The surface covered by this nanobody combined strands, helices and loops. It offered a nonpolar patch, a pair of basic side chains and a stretch rich in acidic ones. The target was a pyridoxamine 5'-phosphate oxidase N-terminal domain-containing protein from the Microgenomates group.

Target sequence: MSNKERLFQFFSSHPLMVISTVDANGKPQSAVVGFGQTEKLELFFGTSNTTRKYKNLNANSHVAAVIGWEEATVQYEGEARELVPGEELEQYKEAYYTKSPSSRQFGELPDERFFLITPKWIRYTDVKTHEVFEITL

Starting nanobody: EVQLVESGGGVVQPGGSLRLSCAASGFTFSDRVMYWYRQAAGIERELIASISIDGRTTYVDSVKGRFTISRDNSENTMYLQMNSLRAEDTGLYYCATRPDPDDFLTLVWGQGTLVTVSS

Predicted starting complex, target first:
């Protein structure tokens, strides 16, 4: 199994991530969100347009995330783009709701907005085996 | 603790009106988007209206022009004015919100108030 396939399987088995964004003053702000993933290791998530992360990402597309914090952890850096209504968004939503059915309750809310994060750098660390690998994209 | 309590439901004839209230406590009401949902028997809850922190409103097509959502931040209360009621409007009406202004992983719900539209 390639390192990309291993990361995809890891993301598929983890429902939550900690996402970090920066405000207008460069201060980091973090929150827990549910997410979906693609085979290209993109991350998909929704948030209310009233949140700090929404405002931050529309001003500065850079994002960091942590996925997993028990036996293994992933550090993830990427750039976010807001998805507009349309076929692309609906495909990401359906894949995500298959992973996390309870997240459907947020998808119909009028203030919910959606982002796709494209990876730039990912590090995997396994605490038990001491394996570490990185992917630059 | 975050609490939402609906009131104002009852029995009304077709074409009649009702005003629902959602009393909120345990959070800063003015910084939350508020939602109304309804649930007919045997059907999943459906979102019907929302009101944003700046007062912007949205409605599903089936209630547009008949229902008006509003909020009074000084009373920590959201309202749903329902006019021109139809039999298909019968159901339990719930208010809901996100418990945290920076999203939380769930919604908070009231207990619901029953609206029955019948002749």
């Amino acid at each position: 199994m390639s390192n990309k396939e291993r990361l995809f399987q890891f993301f598929s088995s983890h429902p939550l991530m900690v996402i970090s964004t920066v405000d207008a003053n460069g201060k980091p702000q973090s929150a827990v969100v549910g997410f979906g993933q693609t085979e290209k290791l993109e991350l998909f998530f929704g948030t209310s347009n009233t949140t700090r992360k929404y405002k931050n990402l529309n001003a500065n597309s850079h994002v960091a995330a942590v996925i997993g914090w028990e036996e293994a952890t992933v550090q993830y850096e990427g750039e976010a783009r807001e998805l507009v209504p349309g076929e692309e968004l609906e495909q990401y939503k359906e894949a995500y709701y298959t992973k996390s059915p309870s997240s459907r309750q947020f998808g119909e809310l009028p203030d919910e907005r959606f982002f796709l994060i494209t990876p730039k750098w990912i590090r995997y660390t396994d605490v038990k085996t001491h394996e570490v690998f990185e992917i630059t994209l | 603790e975050v609490q939402l309590v609906e009131s104002g439901g009852g029995v009304v004839q077709p074409g009649g009106s009702l005003r629902l209230s959602c009393a909120a406590s345990g959070f800063t009401f003015s910084d939350r988007v508020m939602y109304w949902y309804r649930q007919a028997a045997g059907i999943e809850r459906e979102l019907i209206a929302s009101i944003s922190i700046d007062g912007r409103t949205t409605y599903v097509d089936s209630v547009k022009g008949r229902f008006t959502i509003s909020r009074d931040n000084s009373e920590n209360t959201m309202y749903l004015q329902m006019n021109s009621l139809r039999a298909e409007d019968t159901g339990l009406y719930y208010c809901a919100t996100r418990p945290d202004p920076d999203d939380f992983l769930t919604l908070v719900w009231g207990q619901g108030t029953l609206v029955t539209v019948s002749s």

All structures and changes in binding described here were computed, and none was measured. Residues are numbered sequentially along each chain, without an antibody numbering scheme.

In the starting model, which served as the first lead, the binder's CDR1, CDR2 and framework residue Leu47 gathered around target residues Glu108 to Asp111. CDR3 reached the target's acidic Asp111 and Glu112, its basic Arg52 and Lys53, and its nonpolar Leu16, Val32, Val33 and Phe106.

## Design 1: Arg98

Mutating binder Arg98 to Tyr sharply decreased predicted affinity. The arginine had rested against target Ser48 and formed salt bridges with Asp111 and Glu112, which a neutral ring cannot do. The variant could not be placed reliably, so lost charge pairing is an inferred cause.

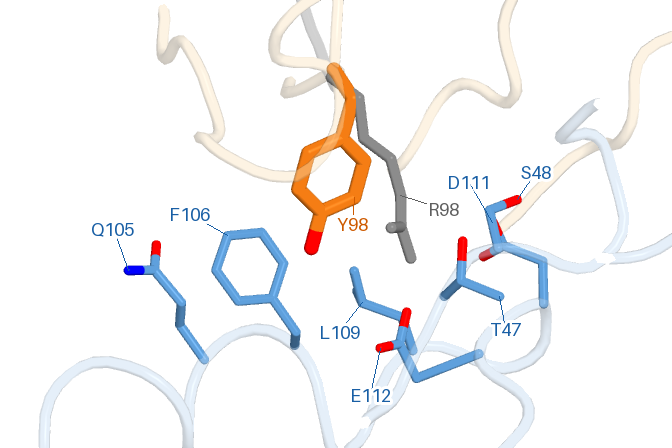
Arg98 to Tyr, laid onto the earlier pose, with the old side chain gray, the new one orange and target residues, including Asp111 and Glu112, blue. In every panel, a dashed line is a polar contact in that particular model; the description keeps to bonds found in a majority of the models.

## Design 2: Ser50 and Arg98

Together, binder Ser50 to Phe and Arg98 to Lys had a strongly negative predicted effect. No dependable complex emerged. Lysine kept the charge but may have been unable to span both target carboxylates, while phenylalanine may have crowded target Pro110, where the serine had sat.

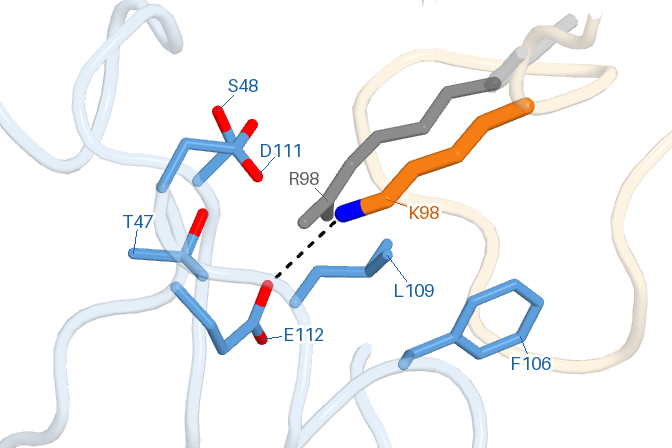
Arg98 to Lys beside target Ser48, Asp111 and Glu112.

## Design 3: Arg98 and Pro101

Predicted affinity fell steeply when binder Arg98 was changed to Leu and Pro101 to Tyr. The proline had only grazed target Thr50 and Thr51, which made the arginine's salt bridges the likelier loss, although the new binding mode was uncertain.

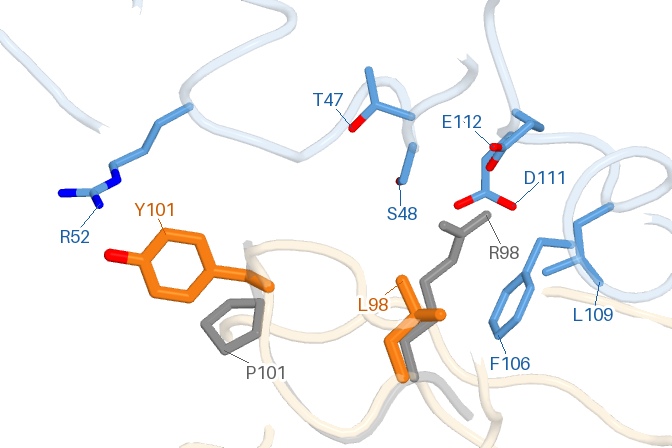
Arg98 to Leu and Pro101 to Tyr with target Arg52, Asp111 and Glu112.

## Design 4: Tyr35 and Arg98

The binder mutations Tyr35 to Phe and Arg98 to Lys brought a large decrease in predicted affinity. Tyr35 had lain against target Leu109 and hydrogen-bonded to Asp111, and phenylalanine lacks its hydroxyl. Two partners of Asp111 thus changed at once, and the model gave no trustworthy picture of the result.

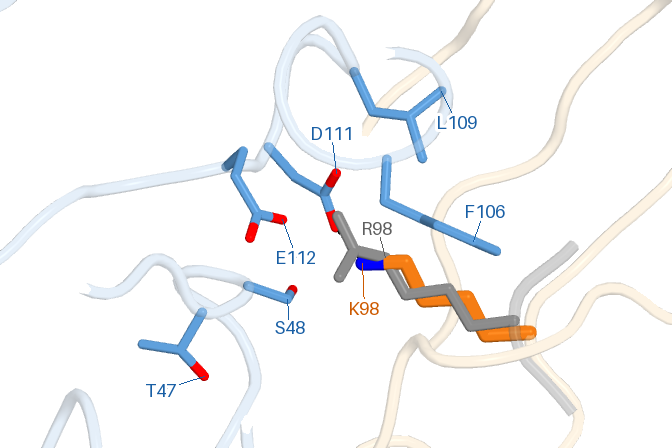
Arg98 to Lys near target Leu109, Asp111 and Glu112.

## Design 5: Leu105 and Leu107

With binder Leu105 changed to Pro and Leu107 to Thr, predicted affinity increased, and this design became the current lead. Leu105 had covered target Leu16, Val32 and Val33. The proline instead met target Phe106, which the new threonine only brushed.

Elsewhere, binder Ile53 reached target Thr50, binder Arg98 traded contact with target Ser48 for Phe106 and Leu109, and binder Asp103 lost its salt bridge to target Lys53. Proline restricts the backbone and may have reseated the loop, but neither mutation was tested alone.

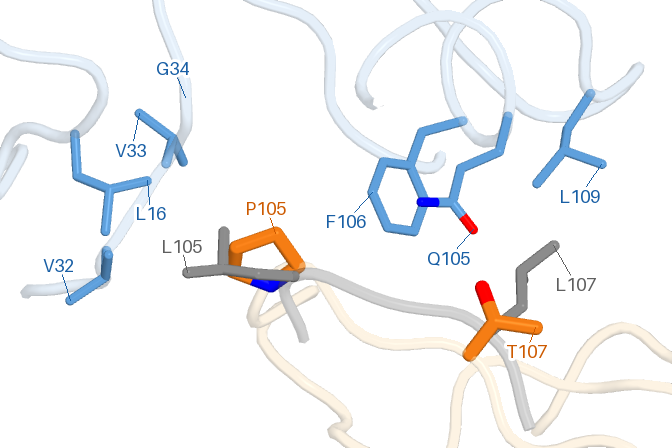
Leu105 to Pro and Leu107 to Thr with target Leu16, Val32, Val33 and Phe106.

## Design 6: Asp103

Binder Asp103 to Ala had a positive predicted effect and was carried forward. The aspartate had hydrogen-bonded to target Thr47 and the backbone of Ser48, but lay close to the like charge of Glu112. Alanine gave up those bonds and made a backbone-to-backbone hydrogen bond with target Val32.

Binder Pro105 also settled onto target Val32 and Val33, and binder Arg98 regained target Ser48. Relief of repulsion and a closer fit to the strand probably outweighed the lost polar contacts.

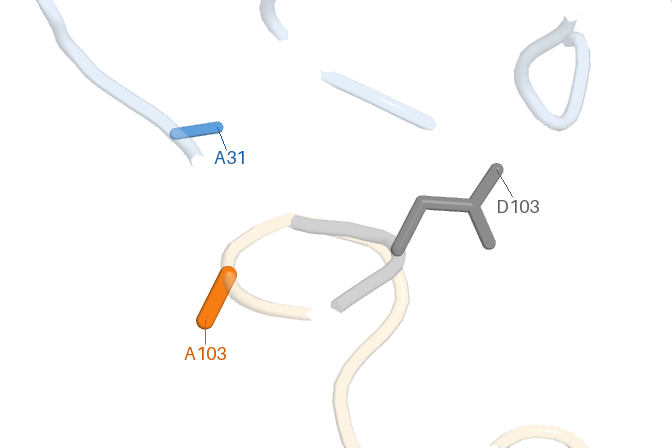
Asp103 to Ala near target Ala31, with the old binder laid onto the new pose.

## Design 7: Pro101

Changing binder Pro101 to Ser left predicted affinity essentially unchanged, and the current lead stood. Packing against target Thr51 disappeared, but the hydrogen bond to target Lys53 survived. That bond came from the binder's backbone, which may explain the tolerance.

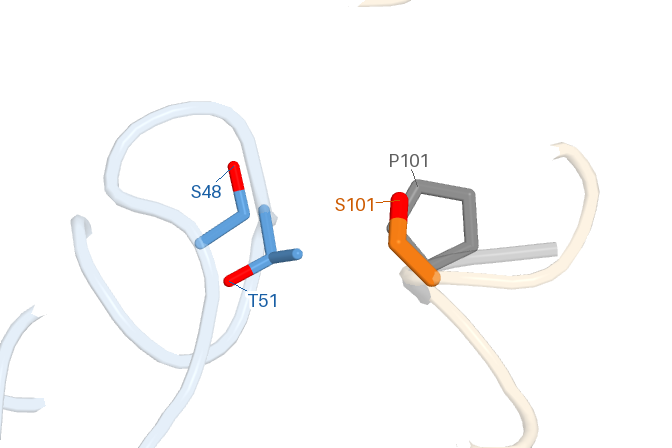
Pro101 to Ser beside target Ser48 and Thr51.

## Design 8: Phe104 and Thr107

The predicted effect of binder Phe104 to Val with Thr107 to Glu was about neutral, and neither was kept. Valine lost the ring's hold on target Leu16 and Val32. Glutamate preserved the hydrogen bond to target Gln105 and added contact with Leu109, so gains and losses may have cancelled.

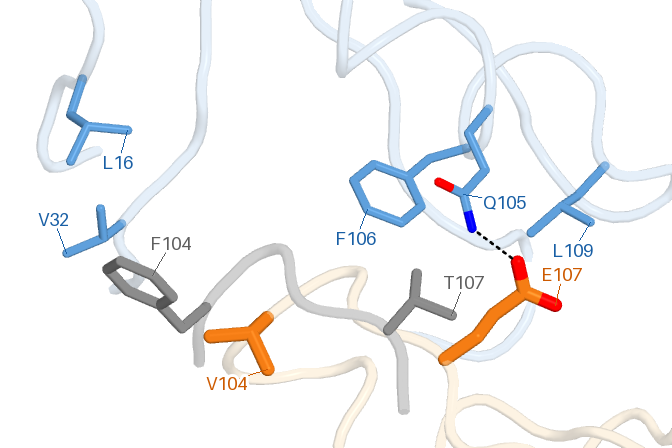
Phe104 to Val and Thr107 to Glu with target Leu16, Val32, Gln105 and Leu109.

## Design 9: Pro105 and Thr107

Predicted affinity decreased with binder Pro105 to Val and Thr107 to Lys. The proline had fitted against target Val32, Val33 and Phe106, whereas valine merely skimmed Phe106. Lysine hydrogen-bonded to target Gln105 and lay on Phe106, but binder Tyr35, Leu47 and Ser50 each lost packing along target Leu109 to Asp111. Those losses apparently outweighed the new contacts.

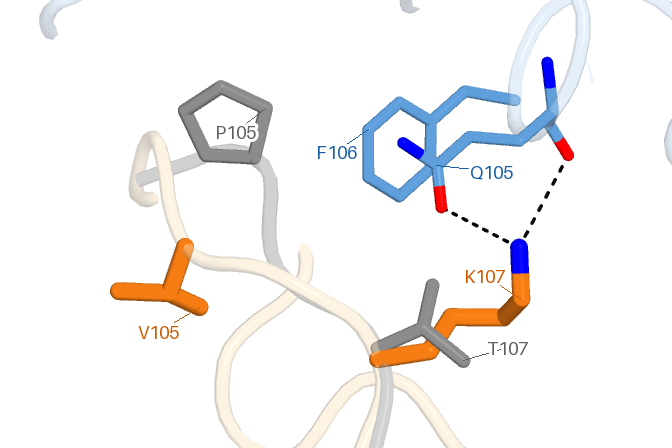
Pro105 to Val and Thr107 to Lys near target Gln105 and Phe106, with the old binder laid onto the new pose.

## Design 10: Arg98 and Pro101

Binder Arg98 to Gly, paired with Pro101 to Asn, greatly decreased predicted affinity. Glycine removed the side chain that had bridged target Asp111 and Glu112 and touched Ser48, Phe106 and Leu109. Both mutations could also have loosened the loop, though no reliable structure was available to show it.

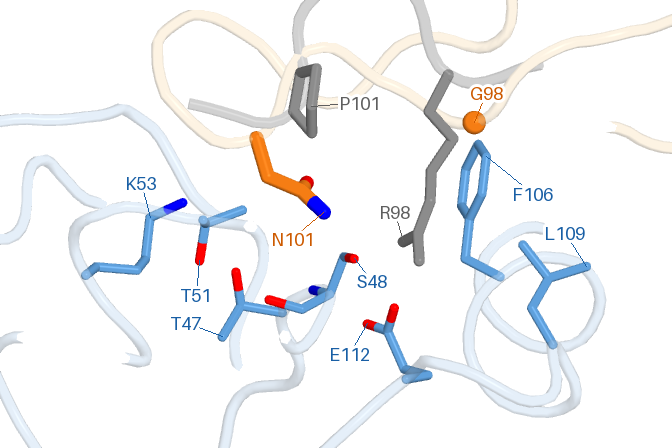
Arg98 to Gly and Pro101 to Asn with target Ser48, Lys53 and Glu112.

## Design 11: Phe104 and Thr107

Mutating binder Phe104 to Leu and Thr107 to Leu increased predicted affinity, making this the current lead. Leu104 kept contact with target Val32 but not Leu16. Position 107, back to its starting residue, exchanged a hydrogen bond to target Gln105 for packing on Gln105 and Phe106. Nonpolar cover for that ring may have helped, but the two contributions were not separated.

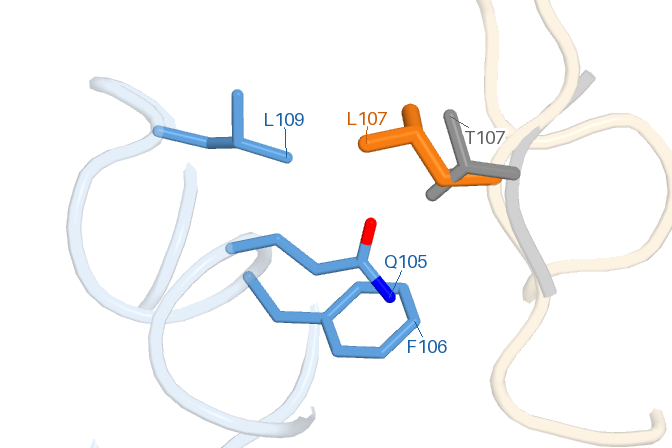
Thr107 to Leu beside target Gln105, Phe106 and Leu109.

## Design 12: Arg98 and Pro101

For binder Arg98 to His with Pro101 to His, the predicted effect was strongly negative. The model found no convincing placement. Histidine is shorter than arginine and mostly uncharged at neutral pH, so it was probably a poor partner for target Asp111 and Glu112.

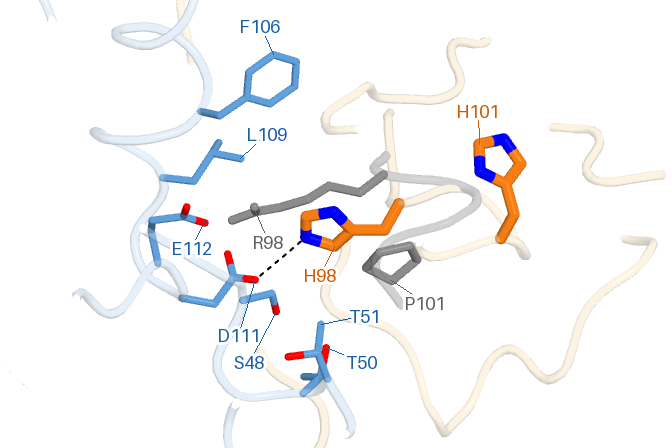
Arg98 to His and Pro101 to His with target Thr51, Asp111 and Glu112.

## Design 13: Tyr35 and Thr106

Binder Tyr35 to Arg and Thr106 to Val sent predicted affinity far below that of the current lead. The new arginine formed a salt bridge with target Asp111, while binder Arg98 lost its own bridge to that residue and its packing on target Ser48 and Leu109. The arginines may have competed for one carboxylate. Binder position 106 stayed at the fringe of target Phe106.

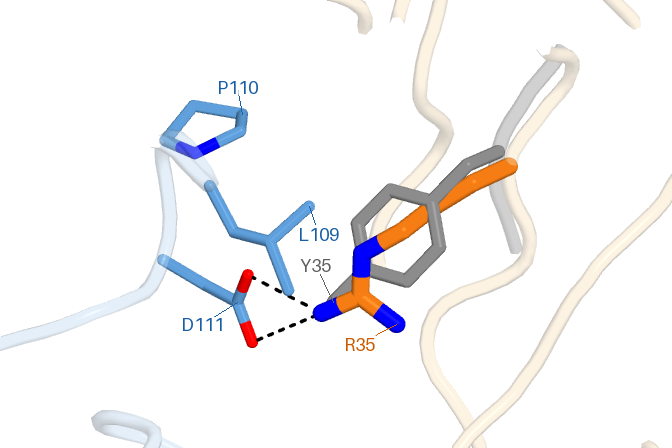
Tyr35 to Arg near target Leu109, Pro110 and Asp111.

## Design 14: Ile53 and Thr106

Predicted affinity hardly moved with binder Ile53 to Leu and Thr106 to Val, so the current lead was retained. Leucine touched target Thr50 as isoleucine had, and valine, like threonine, scarcely reached target Phe106. Both mutations roughly preserved size, consistent with the flat result.

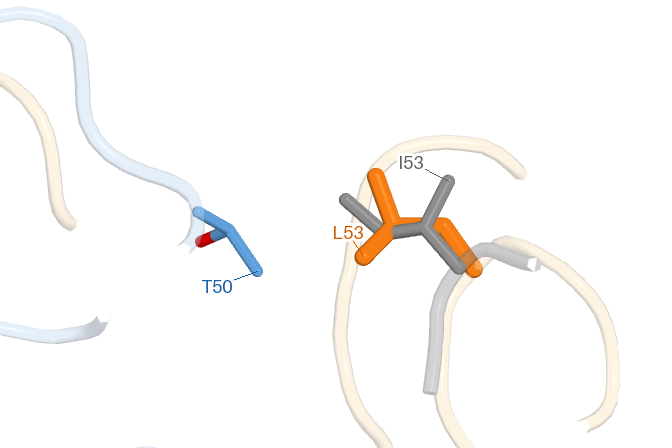
Ile53 to Leu beside target Thr50.

## Design 15: Arg98

On its own, binder Arg98 to Phe caused a large decrease in predicted affinity. The ring lay against target Phe106 and Leu109, but the salt bridges to Asp111 and Glu112 were gone, and binder Asp102, Pro105 and Leu107 also lost packing. Nonpolar contact seemed unable to replace charge pairing here.

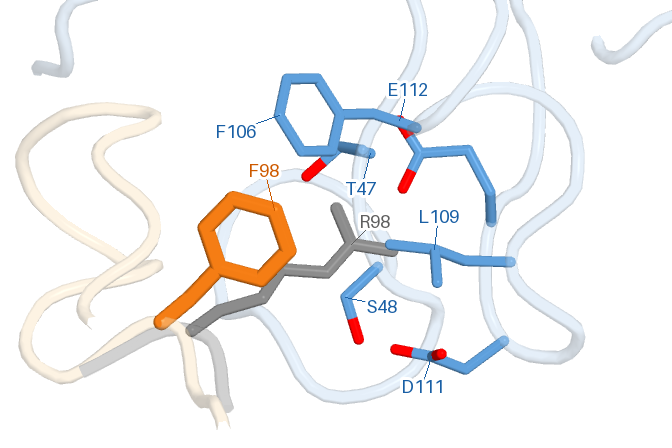
Arg98 to Phe with target Phe106, Leu109, Asp111 and Glu112.

## The resulting interface

Design 11 was the best overall, with predicted affinity far above that of the start. It carried the binder mutations Asp103 to Ala, Phe104 to Leu and Leu105 to Pro.

Final nanobody: EVQLVESGGGVVQPGGSLRLSCAASGFTFSDRVMYWYRQAAGIERELIASISIDGRTTYVDSVKGRFTISRDNSENTMYLQMNSLRAEDTGLYYCATRPDPDALPTLVWGQGTLVTVSS

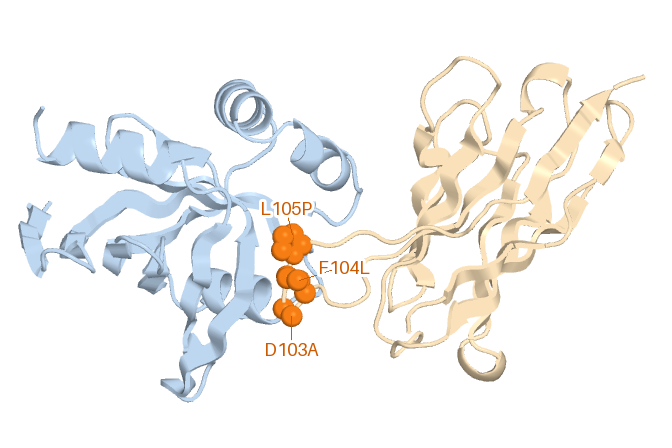
The final complex, with the target pale blue, the binder pale orange and side chains that differ from the start as orange spheres.

Above all, the predictions favored arginine at binder position 98, paired with target Asp111 and Glu112, alongside binder Tyr35 hydrogen-bonded to Asp111. Every design lacking that arginine fared far worse, including those with lysine, although lysine was never tried alone. The best model also kept the salt bridge from binder Asp102 to target Arg52, whose importance went untested.

Further along the binder's CDR3, they favored a small, uncharged residue at 103 and, in the combinations tried, proline at 105 with leucines at 104 and 107 to cover target Val32, Gln105 and Phe106. Binder positions 53, 101 and 106 tolerated modest substitutions. The predictions argued against an acid at 103 near target Glu112 and, less certainly, against a second arginine competing for target Asp111.